# Side-chain swaps in a minibinder against a RidA family protein

The target is a RidA family protein from an Alphaproteobacteria bacterium.

Target sequence: MAAEKTVIRDPRVPETGGPFNLCVTYNGYVYVSGLPPFQEDFCEGLRAAREQGLPLPKYERKSIEEEAEIVMNHLKWLLESAGSGLEHLLKVVVWLRDQSEQARFDKVYRRYFPDAECLPTRTRMQAGGTPFDCGLEIDAIGYIPGAHG

The site lies around the target's N-terminal strand and its flanking loops, with helices nearby. The binder is a 90-residue minibinder.

Starting design: GFNLSPNTRMAYVISSNHAVVLSEIDGQSYVQLIDKKGNVLDSIRADEDGFDVVIDLIDDSGKTLEELENMSDEEMQAFIKEVFAKIQGP

Backbone model:
């Protein structure tokens, strides 16, 4: 049987109604879309506005610490639902709206990795813009243990 | 993590213990309730549209994420059997 693409959905990670899936797996790898710090209340409004062709809702920022926790928890849940986990990440890309918040972001981020060998490779940069001017977005690639060894 | 078969096209992971999947087996599509180990607890013949309707019905059921997380296999089977009955028609 050839490897097949699987779409992974998790009710704890809200969808925005855009033309993309949040998480797909293929050939033992997990690909996670750039995750903004959006919770269900905002996402519900965004989906409804998109369906109706109405003006999109405004996002109100939280602290970078709160936004990072939301994104890291969403990432963790999608990876676990895919049969993976944060310890199986290979690559992370961190897009900060404001790079002056980098140290505060990293204090939250490092709590999700108990050992240095669990840390993935990483790119971190300041974005020219983020969805709805949110504080960050993270995308990631990981592997599914057992599929490779 | 969930033990998904290679035939799985889509998975909606309801809780740490249960998921609803869209599977393709020998050219036929099924919507199935599975446990964490990949054991099939219930199954119906349905396509991607049926899968989407099942997800909508689960989301609209009024059950909280905590309630879903705490369901036993028997409770989840009973709940999903009612959901599956709604998409199979009269």

All structures and binding outcomes here come from computation, not experiment. Each round makes one or more swaps in the reference, meaning the best design so far. The first reference is the starting design, which the model cannot place on the target with confidence.

## Binder loop, first strand and helices

Round 1. In predicted binding, is T8→V an improvement or a regression?

Prediction: Neither; it performs on par. This swap replaces a hydroxyl with a methyl group in a binder loop. Neither version has a reliable docked position, so there are no contacts to compare.

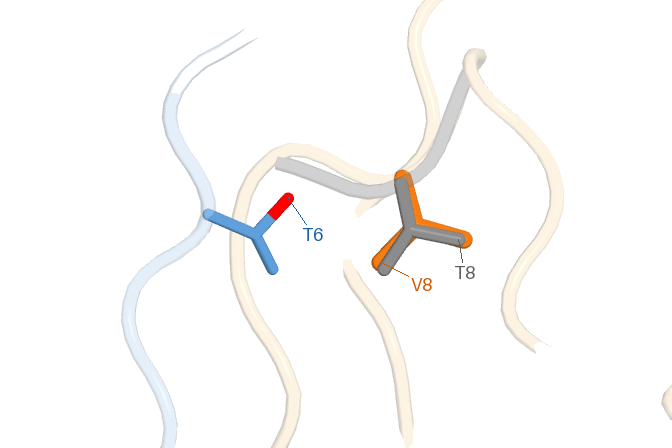
T8→V beside target T6, with the old side chain in gray, the new one in orange and target residues in blue. Only one of the repeated predictions is pictured each time, with dashes for its possible hydrogen bonds; the text goes by what most predictions agree on, which may be fewer bonds.

Round 2. Is P6→Y expected to weaken or strengthen binding?

Prediction: It weakens binding. A large aromatic residue replaces a rigid proline in the same loop. Placement stays uncertain, so contacts cannot explain the loss.

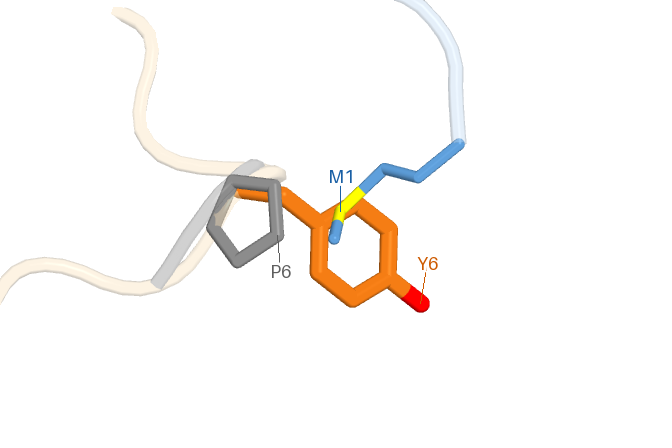
P6→Y with target M1.

Round 3. Evaluate A78→E: a better, worse or equivalent binder in the model?

Prediction: Equivalent. The binder's third helix gains a negative charge, but the design still finds no dependable fit.

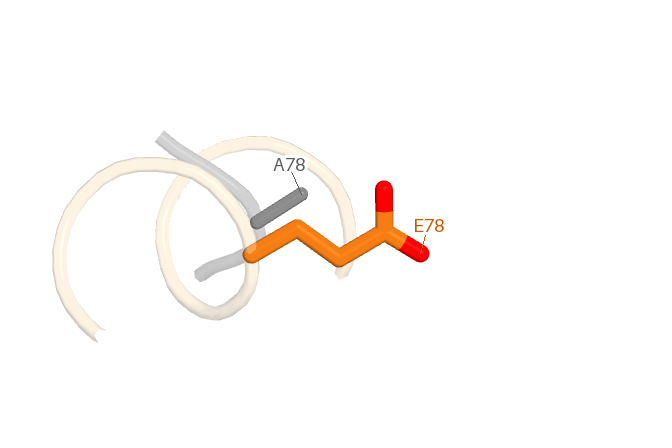
A78→E, with no target residue near enough to draw.

Round 4. True or false: Y12→L would boost computed affinity.

Prediction: False; it goes down. The binder's first strand loses an aromatic ring, though neither complex is certain enough to show why that matters.

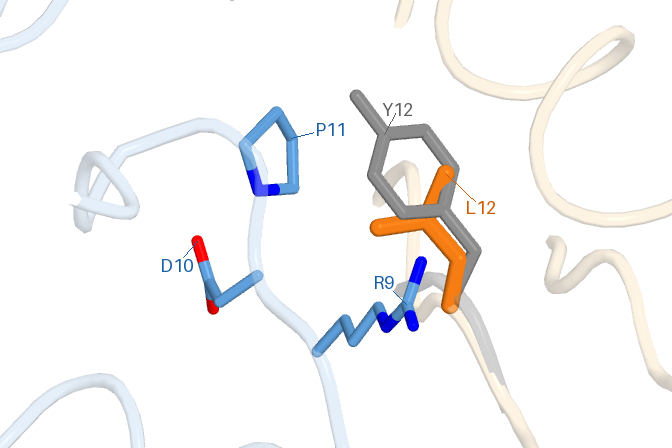
Y12→L with target R9, D10 and P11.

Round 5. For modelled binding, is L65→Y an upgrade or a downgrade?

Prediction: An upgrade. With leucine here in the binder's second helix, docking is unresolved. Tyrosine rests against target P11 and R12 and hydrogen-bonds to R12. Aromatic rings pair well with proline and arginine, which may help settle the complex. This design becomes the reference.

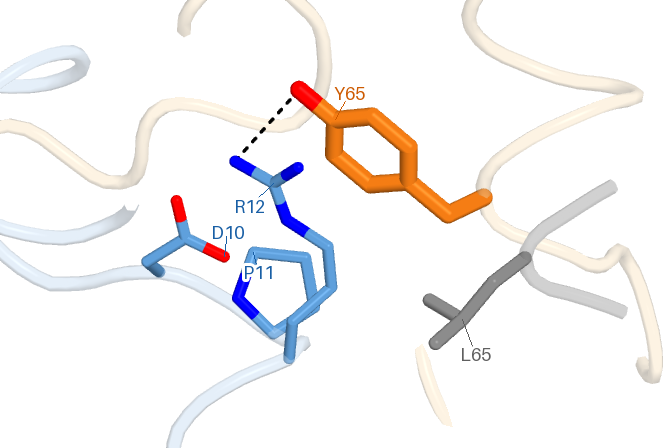
L65→Y with target D10, P11 and R12.

## The strand pairing and its surroundings

Round 6. Does A11→I sacrifice predicted binding strength?

Prediction: Yes, a great deal. Binder A11, in the first strand, forms backbone hydrogen bonds with target V7 and R9, pairing the two proteins strand to strand. With isoleucine, the model no longer places the binder reliably. The branched side chain may be too bulky for so close an approach.

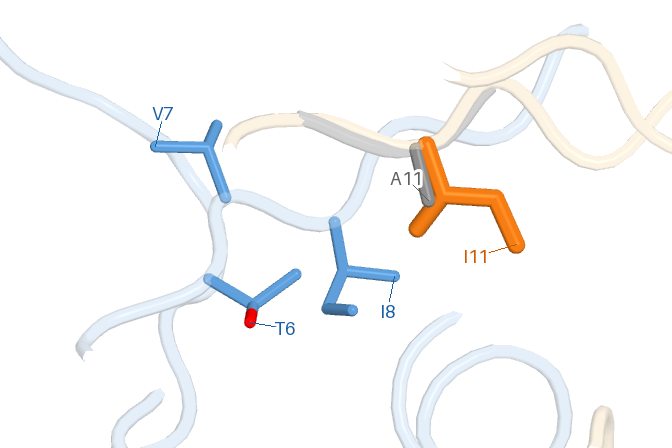
A11→I with target T6, V7 and I8.

Round 7. Is L4→V a computed improvement or a regression?

Prediction: Neither; it matches the reference, which stays. Binder L4, in a loop, only grazes target T6 and I8, and the shorter valine makes no lasting contact. That light touch seems dispensable.

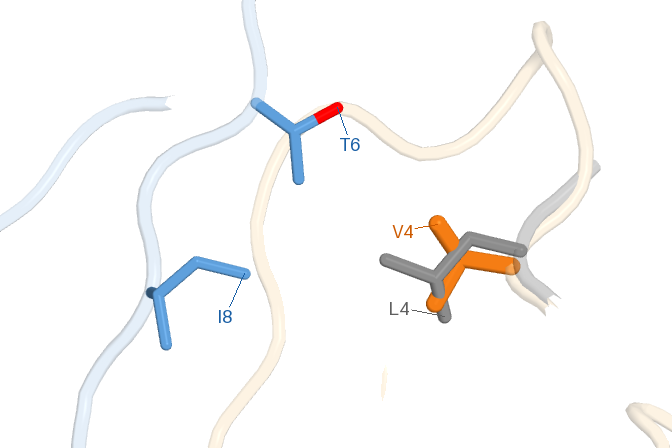
L4→V with target T6 and I8.

Round 8. Does A11→G weaken or strengthen modelled binding?

Prediction: It weakens binding sharply. Glycine could in principle keep alanine's backbone bonds to target V7 and R9, yet the docking becomes uncertain. Its flexibility may loosen the strand. With isoleucine also faring badly, the position appears to need a small side chain rather than none.

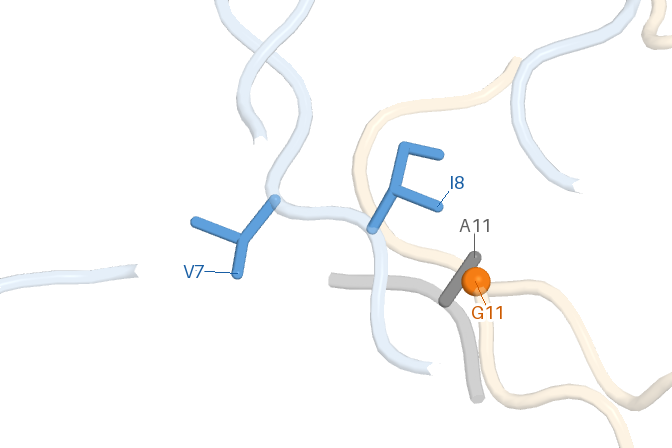
A11→G with target V7 and I8.

Round 9. Evaluate Y65→F: is the predicted binder better, worse or equivalent?

Prediction: Worse. Tyrosine lies against target P11 and R12 and hydrogen-bonds to R12, whereas phenylalanine yields no trustworthy placement. The two differ only by a hydroxyl, so that group probably helps hold the ring in position.

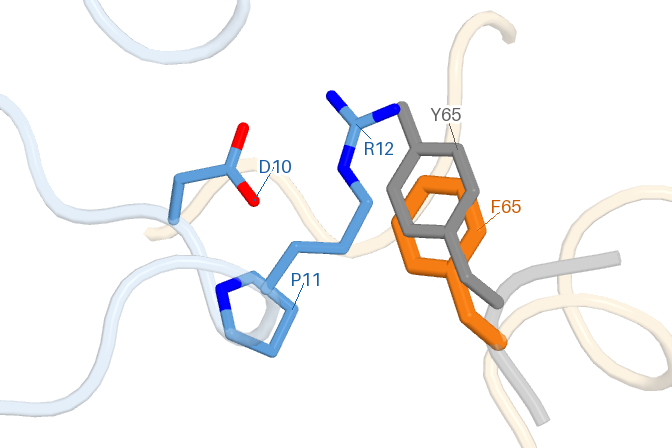
Y65→F with target D10, P11 and R12.

Round 10. True or false: Y12→W would raise predicted affinity.

Prediction: False; it falls. Both rings sit against target R9 and P11, but with tryptophan, binder I55 loses its contact with target R9. The larger ring may disturb the neighboring fit. Leucine also lost ground here in the starting design, suggesting that tyrosine's size and shape suit this spot.

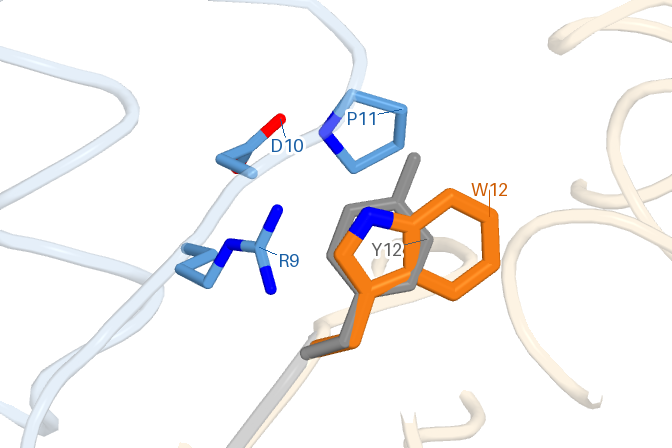
Y12→W with target R9, D10 and P11.

Round 11. For computed binding, is P6→E an upgrade or a downgrade?

Prediction: Neither; a sideways move, and proline stays. Binder P6 leans on target M1, while glutamate only brushes target M1 and E4. Close contact at this edge of the interface seems to count for little.

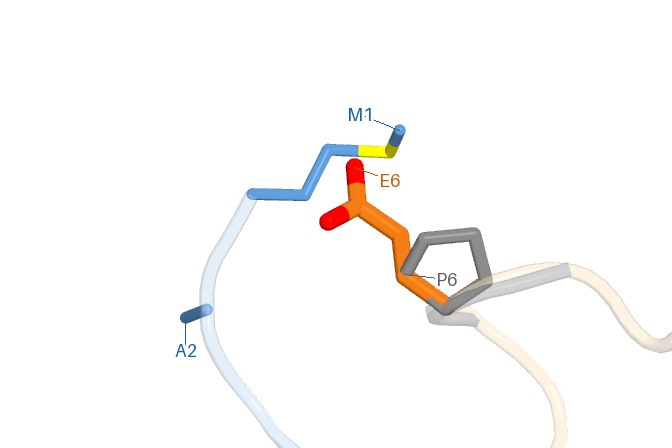
P6→E with target M1 and A2.

## Binder helices and the target's P11 loop

Round 12. Is Y65→A expected to sacrifice binding strength?

Prediction: Yes, heavily. Alanine removes the ring that covers target P11 and R12, along with the means to hydrogen-bond to R12, and the binder's position becomes doubtful. The drop exceeds that for phenylalanine, implying that the ring matters as well as the hydroxyl.

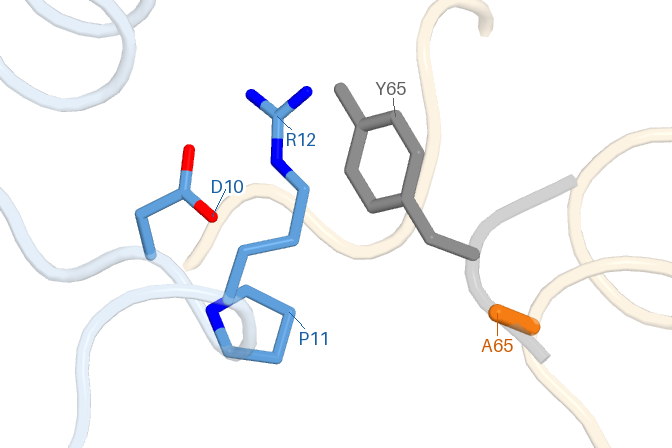
Y65→A with target D10, P11 and R12.

Round 13. In modelled binding, is D59→R an improvement or a regression?

Prediction: An improvement. Aspartate, in the binder's first helix, hardly reaches target P11. The longer, positive arginine forms a salt bridge with target E15. It also comes near target R9 and R47, which share its charge, but the new pairing apparently outweighs any repulsion. This design becomes the reference.

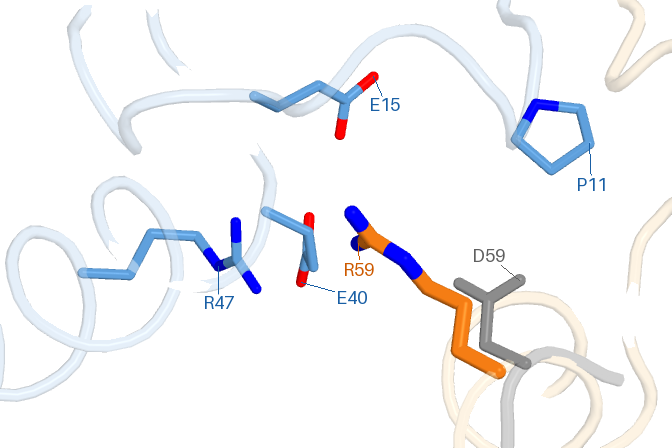
D59→R with target P11, E15, E40 and R47.

Round 14. Does Y65→L weaken or strengthen predicted binding?

Prediction: It weakens binding greatly. Tyrosine contacts both target P11 and R12 in the current reference, while leucine keeps only P11. Even with binder R59 present, a nonpolar side chain without the ring seems a poor substitute.

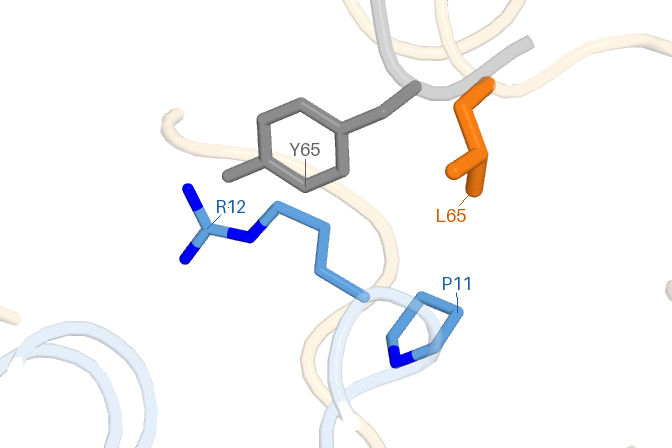
Y65→L with target P11 and R12.

## Around the target's R9

Round 15. Evaluate F51→L + I55→V: better, worse or equivalent in computed binding?

Prediction: Better. Both swaps shrink side chains in the binder's first helix. F51 skims target R9, whereas L51 has no persistent target contact; V55 rests on target R9 as I55 does. Elsewhere, binder R9 gains a salt bridge with target E4, and binder M10 settles against target R9.

Less bulk may let the first strand seat more closely, but neither swap is tested alone, so neither can take the credit. Both carry forward into the new reference.

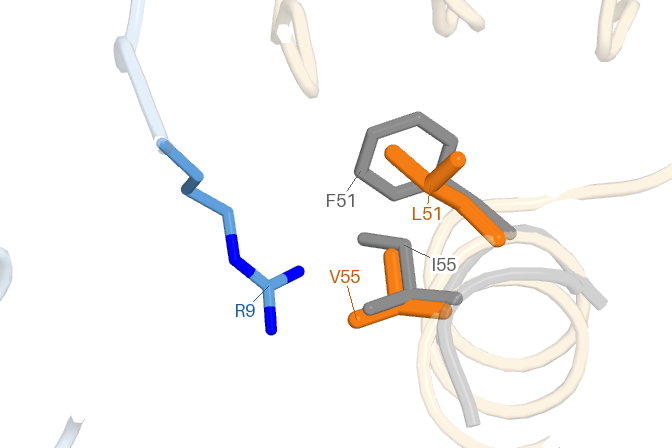
F51→L + I55→V with target R9.

Round 16. True or false: M10→E + R45→K would boost predicted affinity.

Prediction: True; it goes up. Binder M10, in the first strand, lies against target V7 and R9. Glutamate keeps the V7 contact and forms a salt bridge with target R9. Position 45, in the binder's fourth strand, has no stable target contact as either arginine or lysine. Meanwhile, binder P6 regains contact with target M1, and binder V55 loses contact with target R9.

The new charge pair is a plausible cause, though the two swaps are never separated. Both are kept.

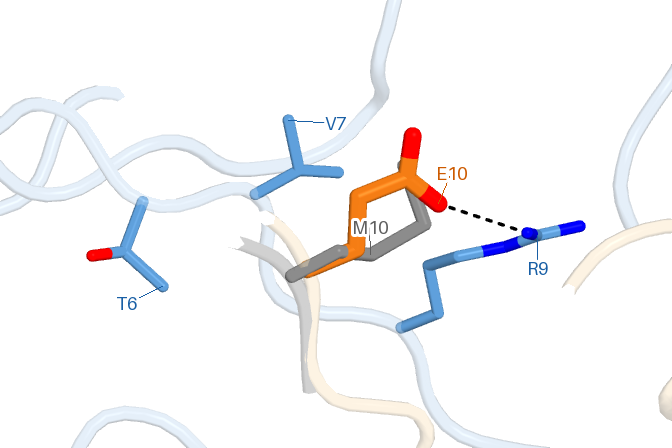
M10→E with target T6, V7 and R9.

## What this target wants from a binder

The best design overall is the round 16 variant, carrying M10→E + R45→K + F51→L + I55→V + D59→R + L65→Y. It is predicted to bind far better than the starting design, and its interface is modelled with confidence.

Final design: GFNLSPNTREAYVISSNHAVVLSEIDGQSYVQLIDKKGNVLDSIKADEDGLDVVVDLIRDSGKTYEELENMSDEEMQAFIKEVFAKIQGP

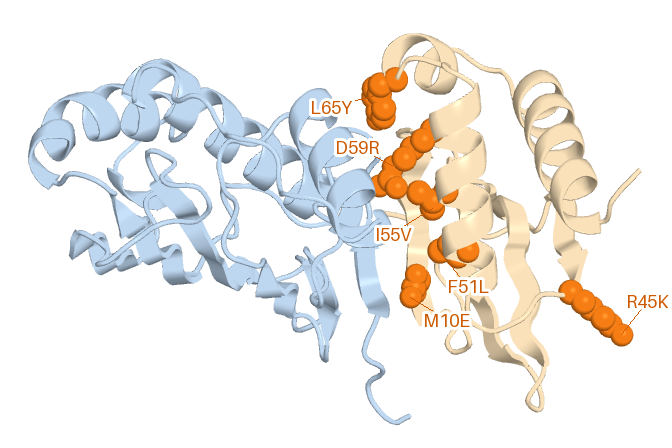
The whole final complex, with the target in pale blue, the binder in pale orange and side chains that differ from the start as orange spheres.

The predictions favor a binder that pairs a strand with the target's N-terminal strand. Binder R9, A11 and V13 supply backbone hydrogen bonds to target V7 and R9, and V13 also rests against target S81. Position 11 does best with alanine's small side chain.

They also favor two tyrosines around target P11. Binder Y12 lies against target R9 and P11, and binder Y65 against target P11 and R12, where both ring and hydroxyl appear to help.

Complementary charges surround this core. Binder E10 and D52 pair with target R9, binder R9 with target E4, and binder R59 with target E15. Of these, only R59 is tested by a single swap. Smaller nonpolar residues at binder positions 51 and 55 are favored as a pair, while the loop contacts at 4 and 6 seem secondary.

The predictions argue against isoleucine or glycine at binder position 11, leucine or tryptophan at 12, and phenylalanine, leucine or alanine at 65. Tyrosine at 6 is also disfavored, though it is tried only in the starting design.